# Fitting a nanobody to a sheet and loop of CyaY

How can one binder suit both greasy side chains and exposed charges? This site on the iron-sulfur cluster assembly protein CyaY, from unclassified Burkholderiales, posed that problem. Its strands carried nonpolar groups that favor burial, while its loops carried arginines that are costly to cover without a polar partner.

Target sequence: MSETQFLHRVEETLVRIEAALDEAGVDADCSRSGHVLTIELENGAQIVVNAQAPTRQIWVASRSSGAMHFDADADRWIDRRSGAELFESLSRVVTALRGAETHLLG

Starting nanobody: QVQLVESGGGPVEAGGSLRLSCAASGRTFDIEAMAWFRQAPGKEREFLSVLLPNGVVLSIADSVKGRFTMSRDPAKITVYLQMNGLKPEDTAVYYCAALDDAYYASFDDASYYDDWGQGTQVTVSS

Backbone model:
Amino acid sequence: MSETQFLHRVEETLVRIEAALDEAGVDADCSRSGHVLTIELENGAQIVVNAQAPTRQIWVASRSSGAMHFDADADRWIDRRSGAELFESLSRVVTALRGAETHLLG
Amino acid sequence: QVQLVESGGGPVEAGGSLRLSCAASGRTFDIEAMAWFRQAPGKEREFLSVLLPNGVVLSIADSVKGRFTMSRDPAKITVYLQMNGLKPEDTAVYYCAALDDAYYASFDDASYYDDWGQGTQVTVSS
Repeated sequence: MSETQFLHRVEETLVRIEAALDEAGVDADCSRSGHVLTIELENGAQIVVNAQAPTRQIWVASRSSGAMHFDADADRWIDRRSGAELFESLSRVVTALRGAETHLLG
Repeated sequence: QVQLVESGGGPVEAGGSLRLSCAASGRTFDIEAMAWFRQAPGKEREFLSVLLPNGVVLSIADSVKGRFTMSRDPAKITVYLQMNGLKPEDTAVYYCAALDDAYYASFDDASYYDDWGQGTQVTVSS
């Protein structure tokens, strides 16, 4: 996958994450800078979702969960260490940080 | 191995400013996060901030939010902590730390960091 194709796909994914948060009723303040999405939850906890172009990965990071790495796999993003899909992992992170069950649909 | 050297500490009057530096050398290509911690006398080490690859700063401790800013020199493996509005309670040894595997790490838990500097003393007088 070229860098241009990768970044285009990242952009689509970041847009979908923002939409999924809204659809799930998550009270979050989202901000974007290039291919970095910062999600600030109601309680002030932050999740950063950003492109790592040299590795063709999306990284999801938070203060207490570290950084998870997702590779493109067909029309999904897969964490090769855990086998988890990106939205599945985001759901777990948001659930843990909010203290409330959250399901983000990709 | 990564070697970390902090600098820029010293005495400062309350309300003053300091800029700390942390220079990394050695096998720096493996670094996936760099962080600042501090340890006041008689207290445990306190997480302040962490910087990820590509310069993204993740979190700053509430105790210093709005006063401290972490940054990186894009041309070097050097991170900075700009400290403004210093207070006597900011008196501590400030440590730089690096970790080489951010996967499932708790960035605010000192036990996850592989390499540490020896620290630089900041003393804020009233």

Numbering is sequential along each chain, not by an antibody scheme. All structures and outcomes here were computed, and none was tested at the bench.

At the start, binder CDR2 lay against target V48, W59, A61 and S62. CDR3 made backbone hydrogen bonds to target R63, G66 and A67, and salt bridges to target R63 and R81. Every substitution below was in the binder, and each trial was compared with the parent sequence, the best design up to that point.

1. With E32->F/Y104->R, the target was predicted to find the binder a far looser partner. In CDR1, E32 had grazed target W59 and H69, while Y104 in CDR3 had rested on target M68. The variant had no reliable pose. A charge beside the nonpolar methionine may have been unfavorable, but neither substitution was isolated.

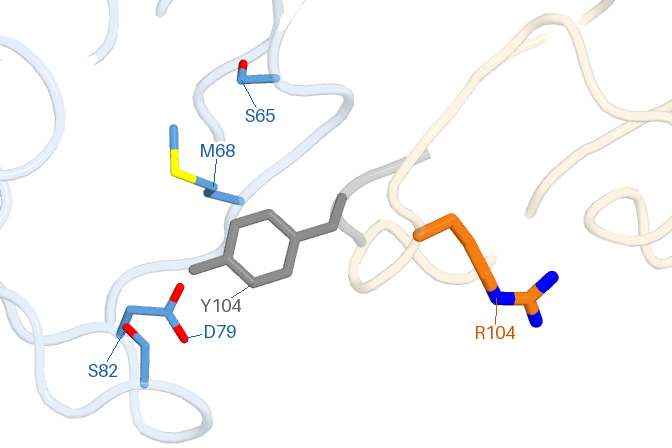
Y104->R near target M68 and D79, with the old side chain gray, the new one orange and target residues blue. Throughout, dashed lines are the polar contacts of just the one model drawn; the description keeps to bonds found in a majority of the models.

2. The modeled complex suggested that A102->G/D108->N greatly loosened binding, and its pose was uncertain. A102 had shared a backbone hydrogen bond with target A67, and D108 a salt bridge with target R63. Glycine could have made CDR3 floppier, while asparagine removed the charge.

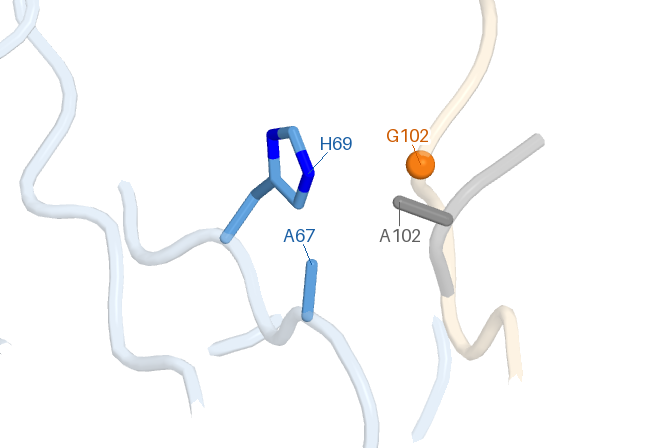
A102->G beside target A67 and H69.

3. With N54->Q/A105->V adopted, the target was expected to be held more tightly, and this became the parent sequence. Q54 in CDR2 stayed peripheral, brushing target A51, Q52 and P54. V105 kept alanine's backbone bond to target G66. The contacts hardly explained the gain, though valine's preference for an extended backbone may have helped.

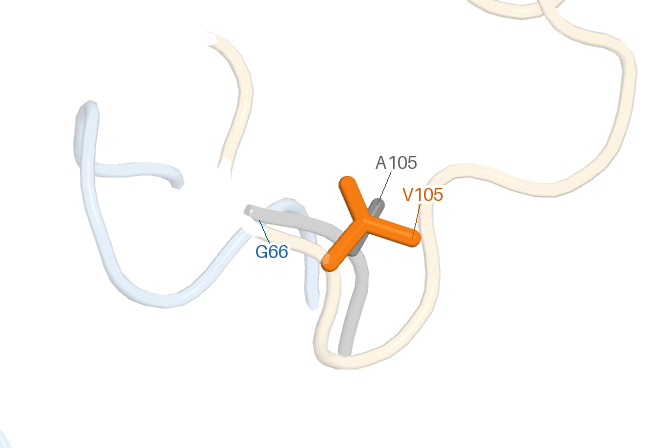
A105->V beside target G66.

4. L58->F/Y103->R made the binder a looser partner in the prediction. F58 kept leucine's contacts with target V48, A61 and S62 and also reached Q46 and R63. Y103 had lain against target M68, D79 and R81 and hydrogen-bonded to D79. Arginine gave up M68 and D79 and put positive charge near R81, a plausible cost even though binder Y104 took over the D79 bond.

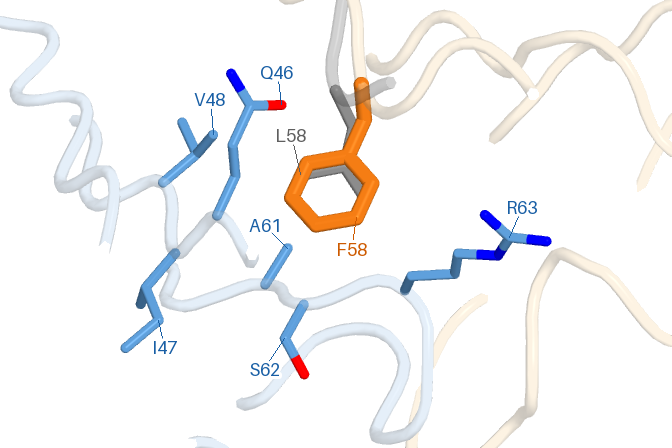
L58->F among target Q46, V48, A61, S62 and R63.

5. Modeling suggested that S59->I/S106->W loosened binding. Binder S59 had hydrogen-bonded to target R63, and S106 to the backbone of target S64. Their replacements offered only packing. Binder F107 also lost its backbone bond to R63, and framework F47 lost touch with that arginine, so the added bulk may have disturbed the fit.

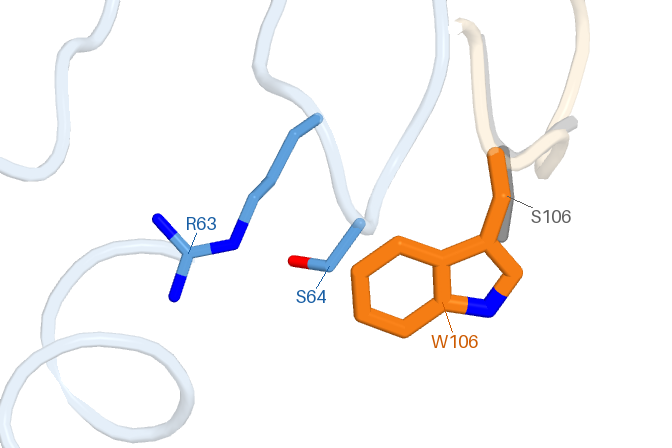
S106->W beside target R63 and S64.

6. Under S106->Y/D108->Q, the predicted hold on the target was much weaker, with no dependable pose. The substitutions replaced the serine bonded to target S64 and the aspartate lying against target R63. Crowding and loss of negative charge were both possible causes.

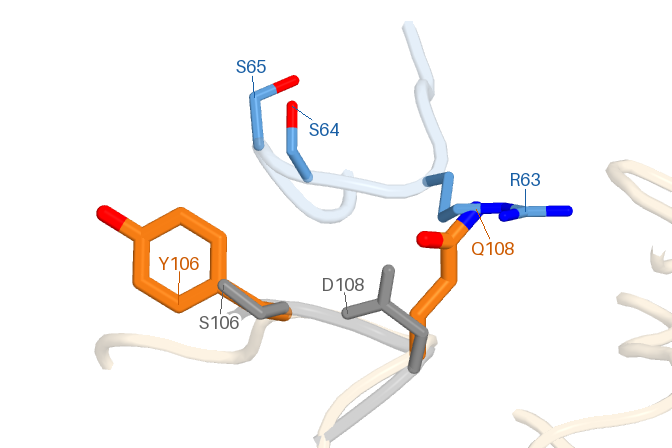
S106->Y/D108->Q laid onto the earlier design's pose, near target R63, S64 and S65.

7. Y103->P/Y104->F gave the target a far looser predicted partner, which could not be placed with confidence. Phenylalanine kept the ring that had met target M68. Proline was the more drastic change, removing the hydrogen bond to target D79 and constraining the CDR3 backbone, so it was the likelier culprit.

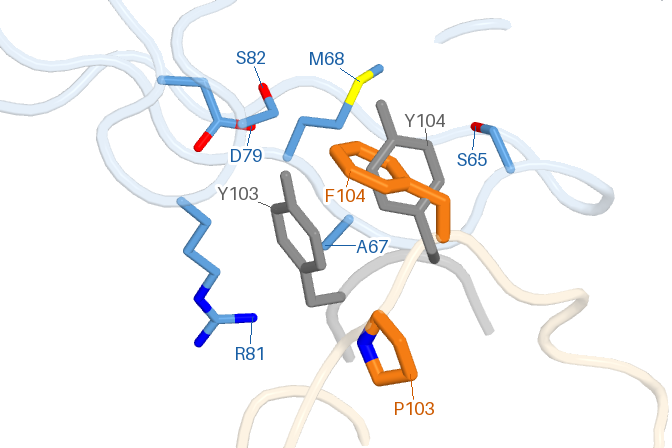
Y103->P/Y104->F near target M68, D79 and R81.

8. The model indicated that Y103->R/D108->L loosened binding. R103 again traded tyrosine's contacts for target H69 and a position close to the like-charged R81. This time binder D101 also lost its salt bridge to R81. L108 still touched target R63 but could not complement its charge. Both arginine sites seemed less well served.

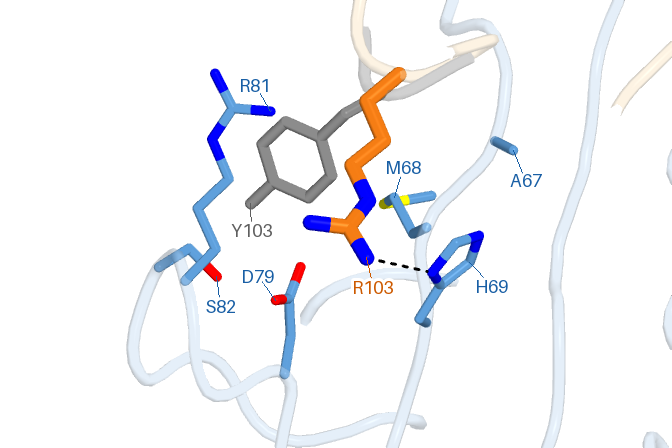
Y103->R near target H69, D79 and R81.

9. With E32->S/L58->T, the computed hold was far weaker and no convincing pose emerged. E32 had leaned on target W59, and L58 had covered target V48, A61 and S62. Two shorter, hydroxyl-bearing side chains may have left those surfaces poorly covered.

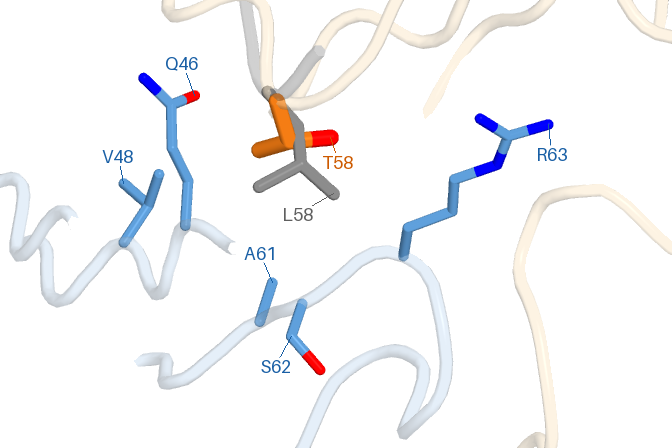
L58->T near target V48, A61 and S62.

10. S59->Q/V105->N was predicted to make a looser partner. Q59 lost serine's hydrogen bond to target R63 and only skimmed target Q46, while neighboring L58 came away from target V48. N105 kept the backbone bond to target G66, so the visible losses lay in CDR2.

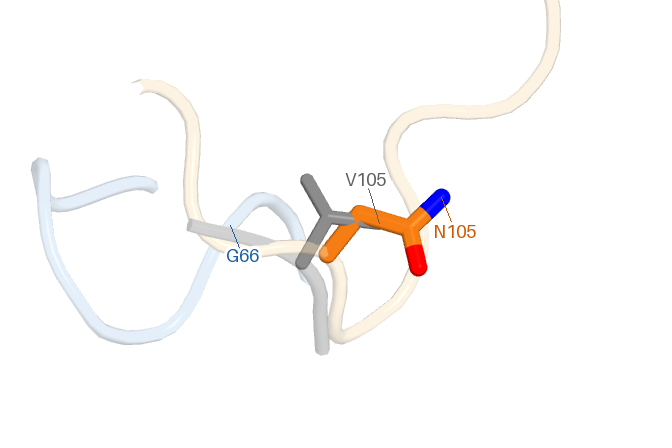
V105->N beside target G66.

11. The calculation suggested that L58->F/F107->S sharply loosened binding and left the pose unresolved. F107 had packed against target S62, R63 and G66 and bonded to the R63 backbone. Because F58 had been compatible with a pose in trial 4, losing the ring at 107 was the more probable cause.

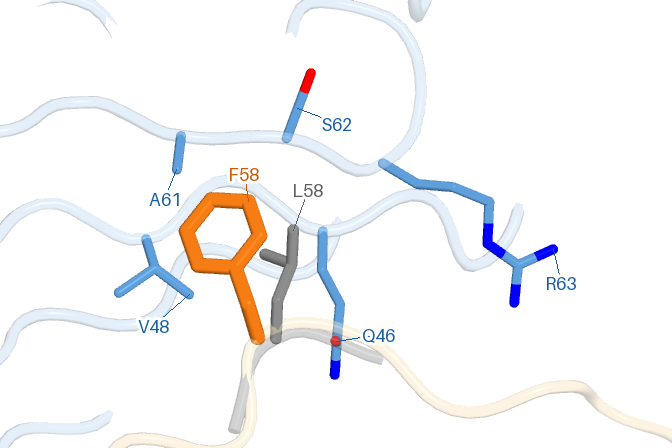
L58->F laid onto the earlier design's pose, near target V48, A61, S62 and R63.

12. With P53->L/Y103->W, the target was expected to be held more weakly. Binder P53 had sat on target W59 and made a backbone hydrogen bond to target Q52, but leucine made no lasting contact. W103 retained target R81 while losing M68 and D79. A larger ring apparently did not replace tyrosine's fit and hydroxyl.

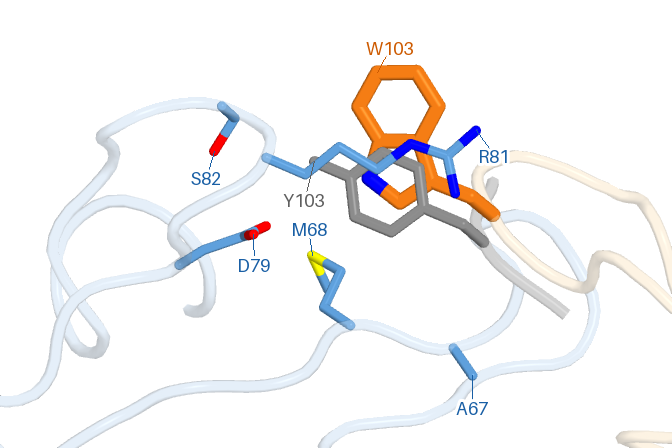
Y103->W near target M68, D79 and R81.

13. V56->Q/A102->V yielded a looser predicted partner. Q56 touched target V36 and V48, as valine had. V102 kept the backbone bond to target A67 and added packing on A67 and W59. Despite that extra contact, placing a polar amide against two valines may have carried a cost.

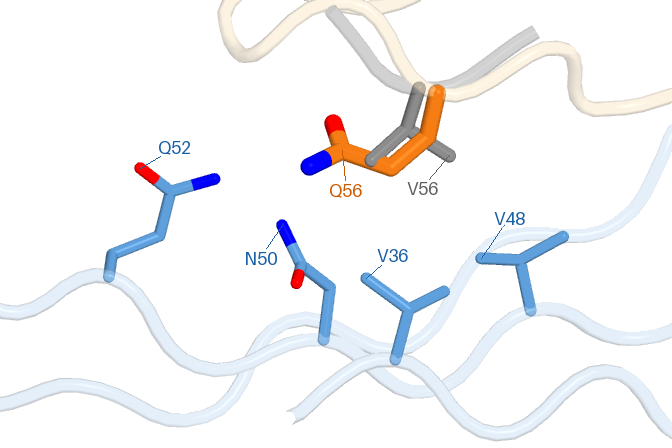
V56->Q near target V36 and V48.

14. The modeled complex suggested that Y104->L/S106->N tightened binding, and the pair entered the parent sequence. Y104 had packed against target M68, whereas L104 only brushed target S65 through M68. N106 gave up serine's bond to target S64 and lightly touched R63 and S64. These sparser contacts did not account for the improvement.

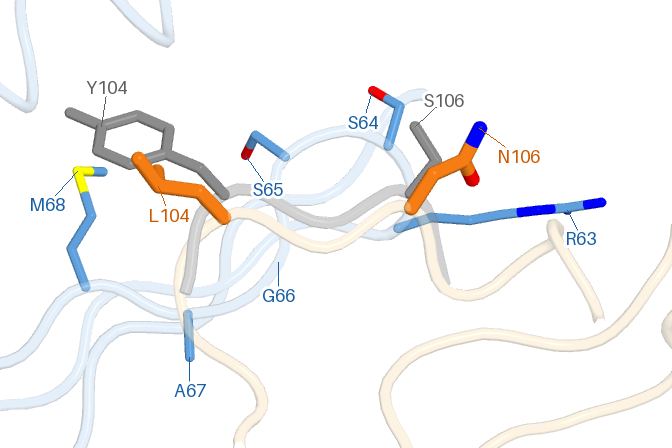
Y104->L/S106->N along target R63 through M68.

15. With S59->G/Y103->A, the predicted hold weakened. G59 lost serine's hydrogen bond to target R63, though binder I60 gained one through its backbone. A103 could reach neither target M68 nor D79 and scarcely met R81. Trimming both side chains probably removed useful contact.

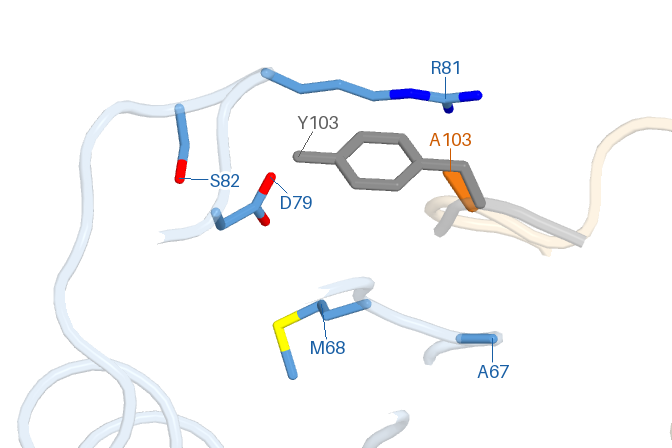
Y103->A near target M68, D79 and R81.

16. P53->Y/D101->N was predicted to leave the target with a much looser partner. Y53 lost proline's packing on target W59 and merely grazed target Q52. N101 reduced the salt bridge with target R81 to a hydrogen bond. Either change could have contributed.

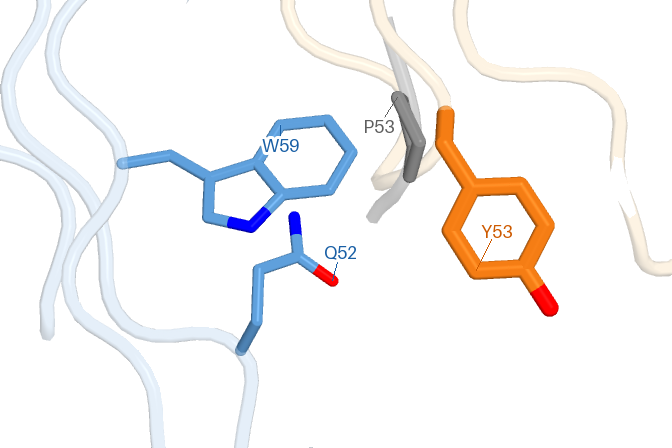
P53->Y near target Q52 and W59.

17. Modeling suggested that Y112->N tightened binding, and it joined the parent sequence. Neither residue at this CDR3 position made steady contact with the target, and binder S59 even lost its hydrogen bond to target R63. The benefit was presumably indirect, perhaps through loop shape.

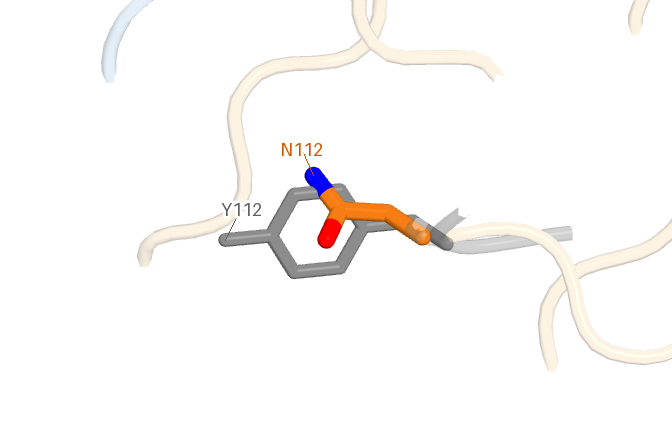
Y112->N, with no target residue close enough to draw.

18. With A33->V/Y113->W, the target was expected to be held more tightly, and both were carried forward. Neither position, in CDR1 and CDR3 respectively, touched the target consistently before or after. However, binder L52 now packed against target A61, and the S59 backbone bonded to target Q46. The larger side chains may have repositioned the loops from behind.

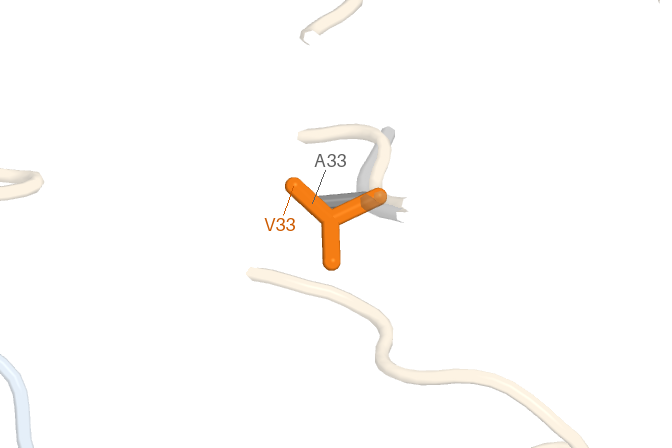
A33->V, with no target residue close enough to draw.

19. S59->T/Y103->L made a far looser partner in the prediction. T59 stayed against target R63 but lost the backbone bond to target Q46. L103 kept target M68 and R81 but lost D79. Binder L104, which in the parent sequence had come to pack against M68 and bond to the A67 backbone, lost both contacts. New polar contacts from binder E32 to target H69 and R81 apparently did not compensate.

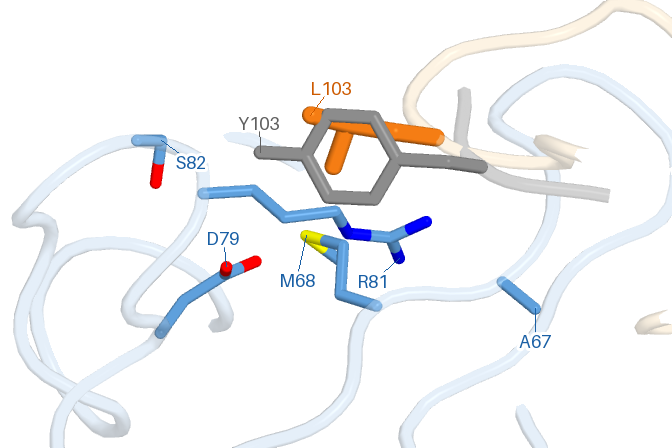
Y103->L near target M68, D79 and R81.

The best design was the one from trial 18, carrying A33->V/N54->Q/Y104->L/A105->V/S106->N/Y112->N/Y113->W. Its interface was modeled with confidence, and its predicted binding was far better than that of the start.

Final sequence: QVQLVESGGGPVEAGGSLRLSCAASGRTFDIEVMAWFRQAPGKEREFLSVLLPQGVVLSIADSVKGRFTMSRDPAKITVYLQMNGLKPEDTAVYYCAALDDAYLVNFDDASNWDDWGQGTQVTVSS

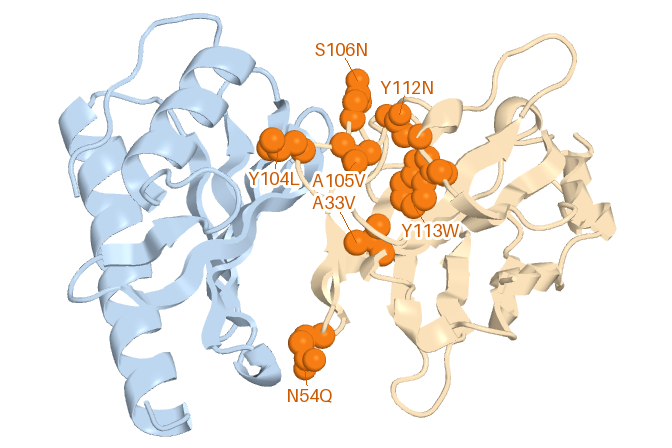
The final complex, with the target pale blue, the binder pale orange and side chains that differ from the start as orange spheres.

What did this target want? The predictions favored a CDR3 whose backbone at 102, 104, 105 and 107 paired with target A67, G66 and R63. They favored aspartates at 101 and 108, facing target R81 and R63, and phenylalanine at 107 against R63. At 103 they favored tyrosine, which combined packing on target M68 and R81 with a hydrogen bond to D79.

In CDR2, they favored proline at 53 on target W59, compact nonpolar side chains at 56 and 58 over the target's strands, and serine at 59. Binder E32 also rested on W59, while framework F47 and K65 met target R63 and E40.

The predictions disfavored variants that neutralized either aspartate, put arginine at 103 or 104, placed a large ring at 106, or replaced Y103. These were all paired substitutions, so individual blame remained an inference. The predicted gains came from keeping the main side-chain anchors and adjusting positions beside or behind them.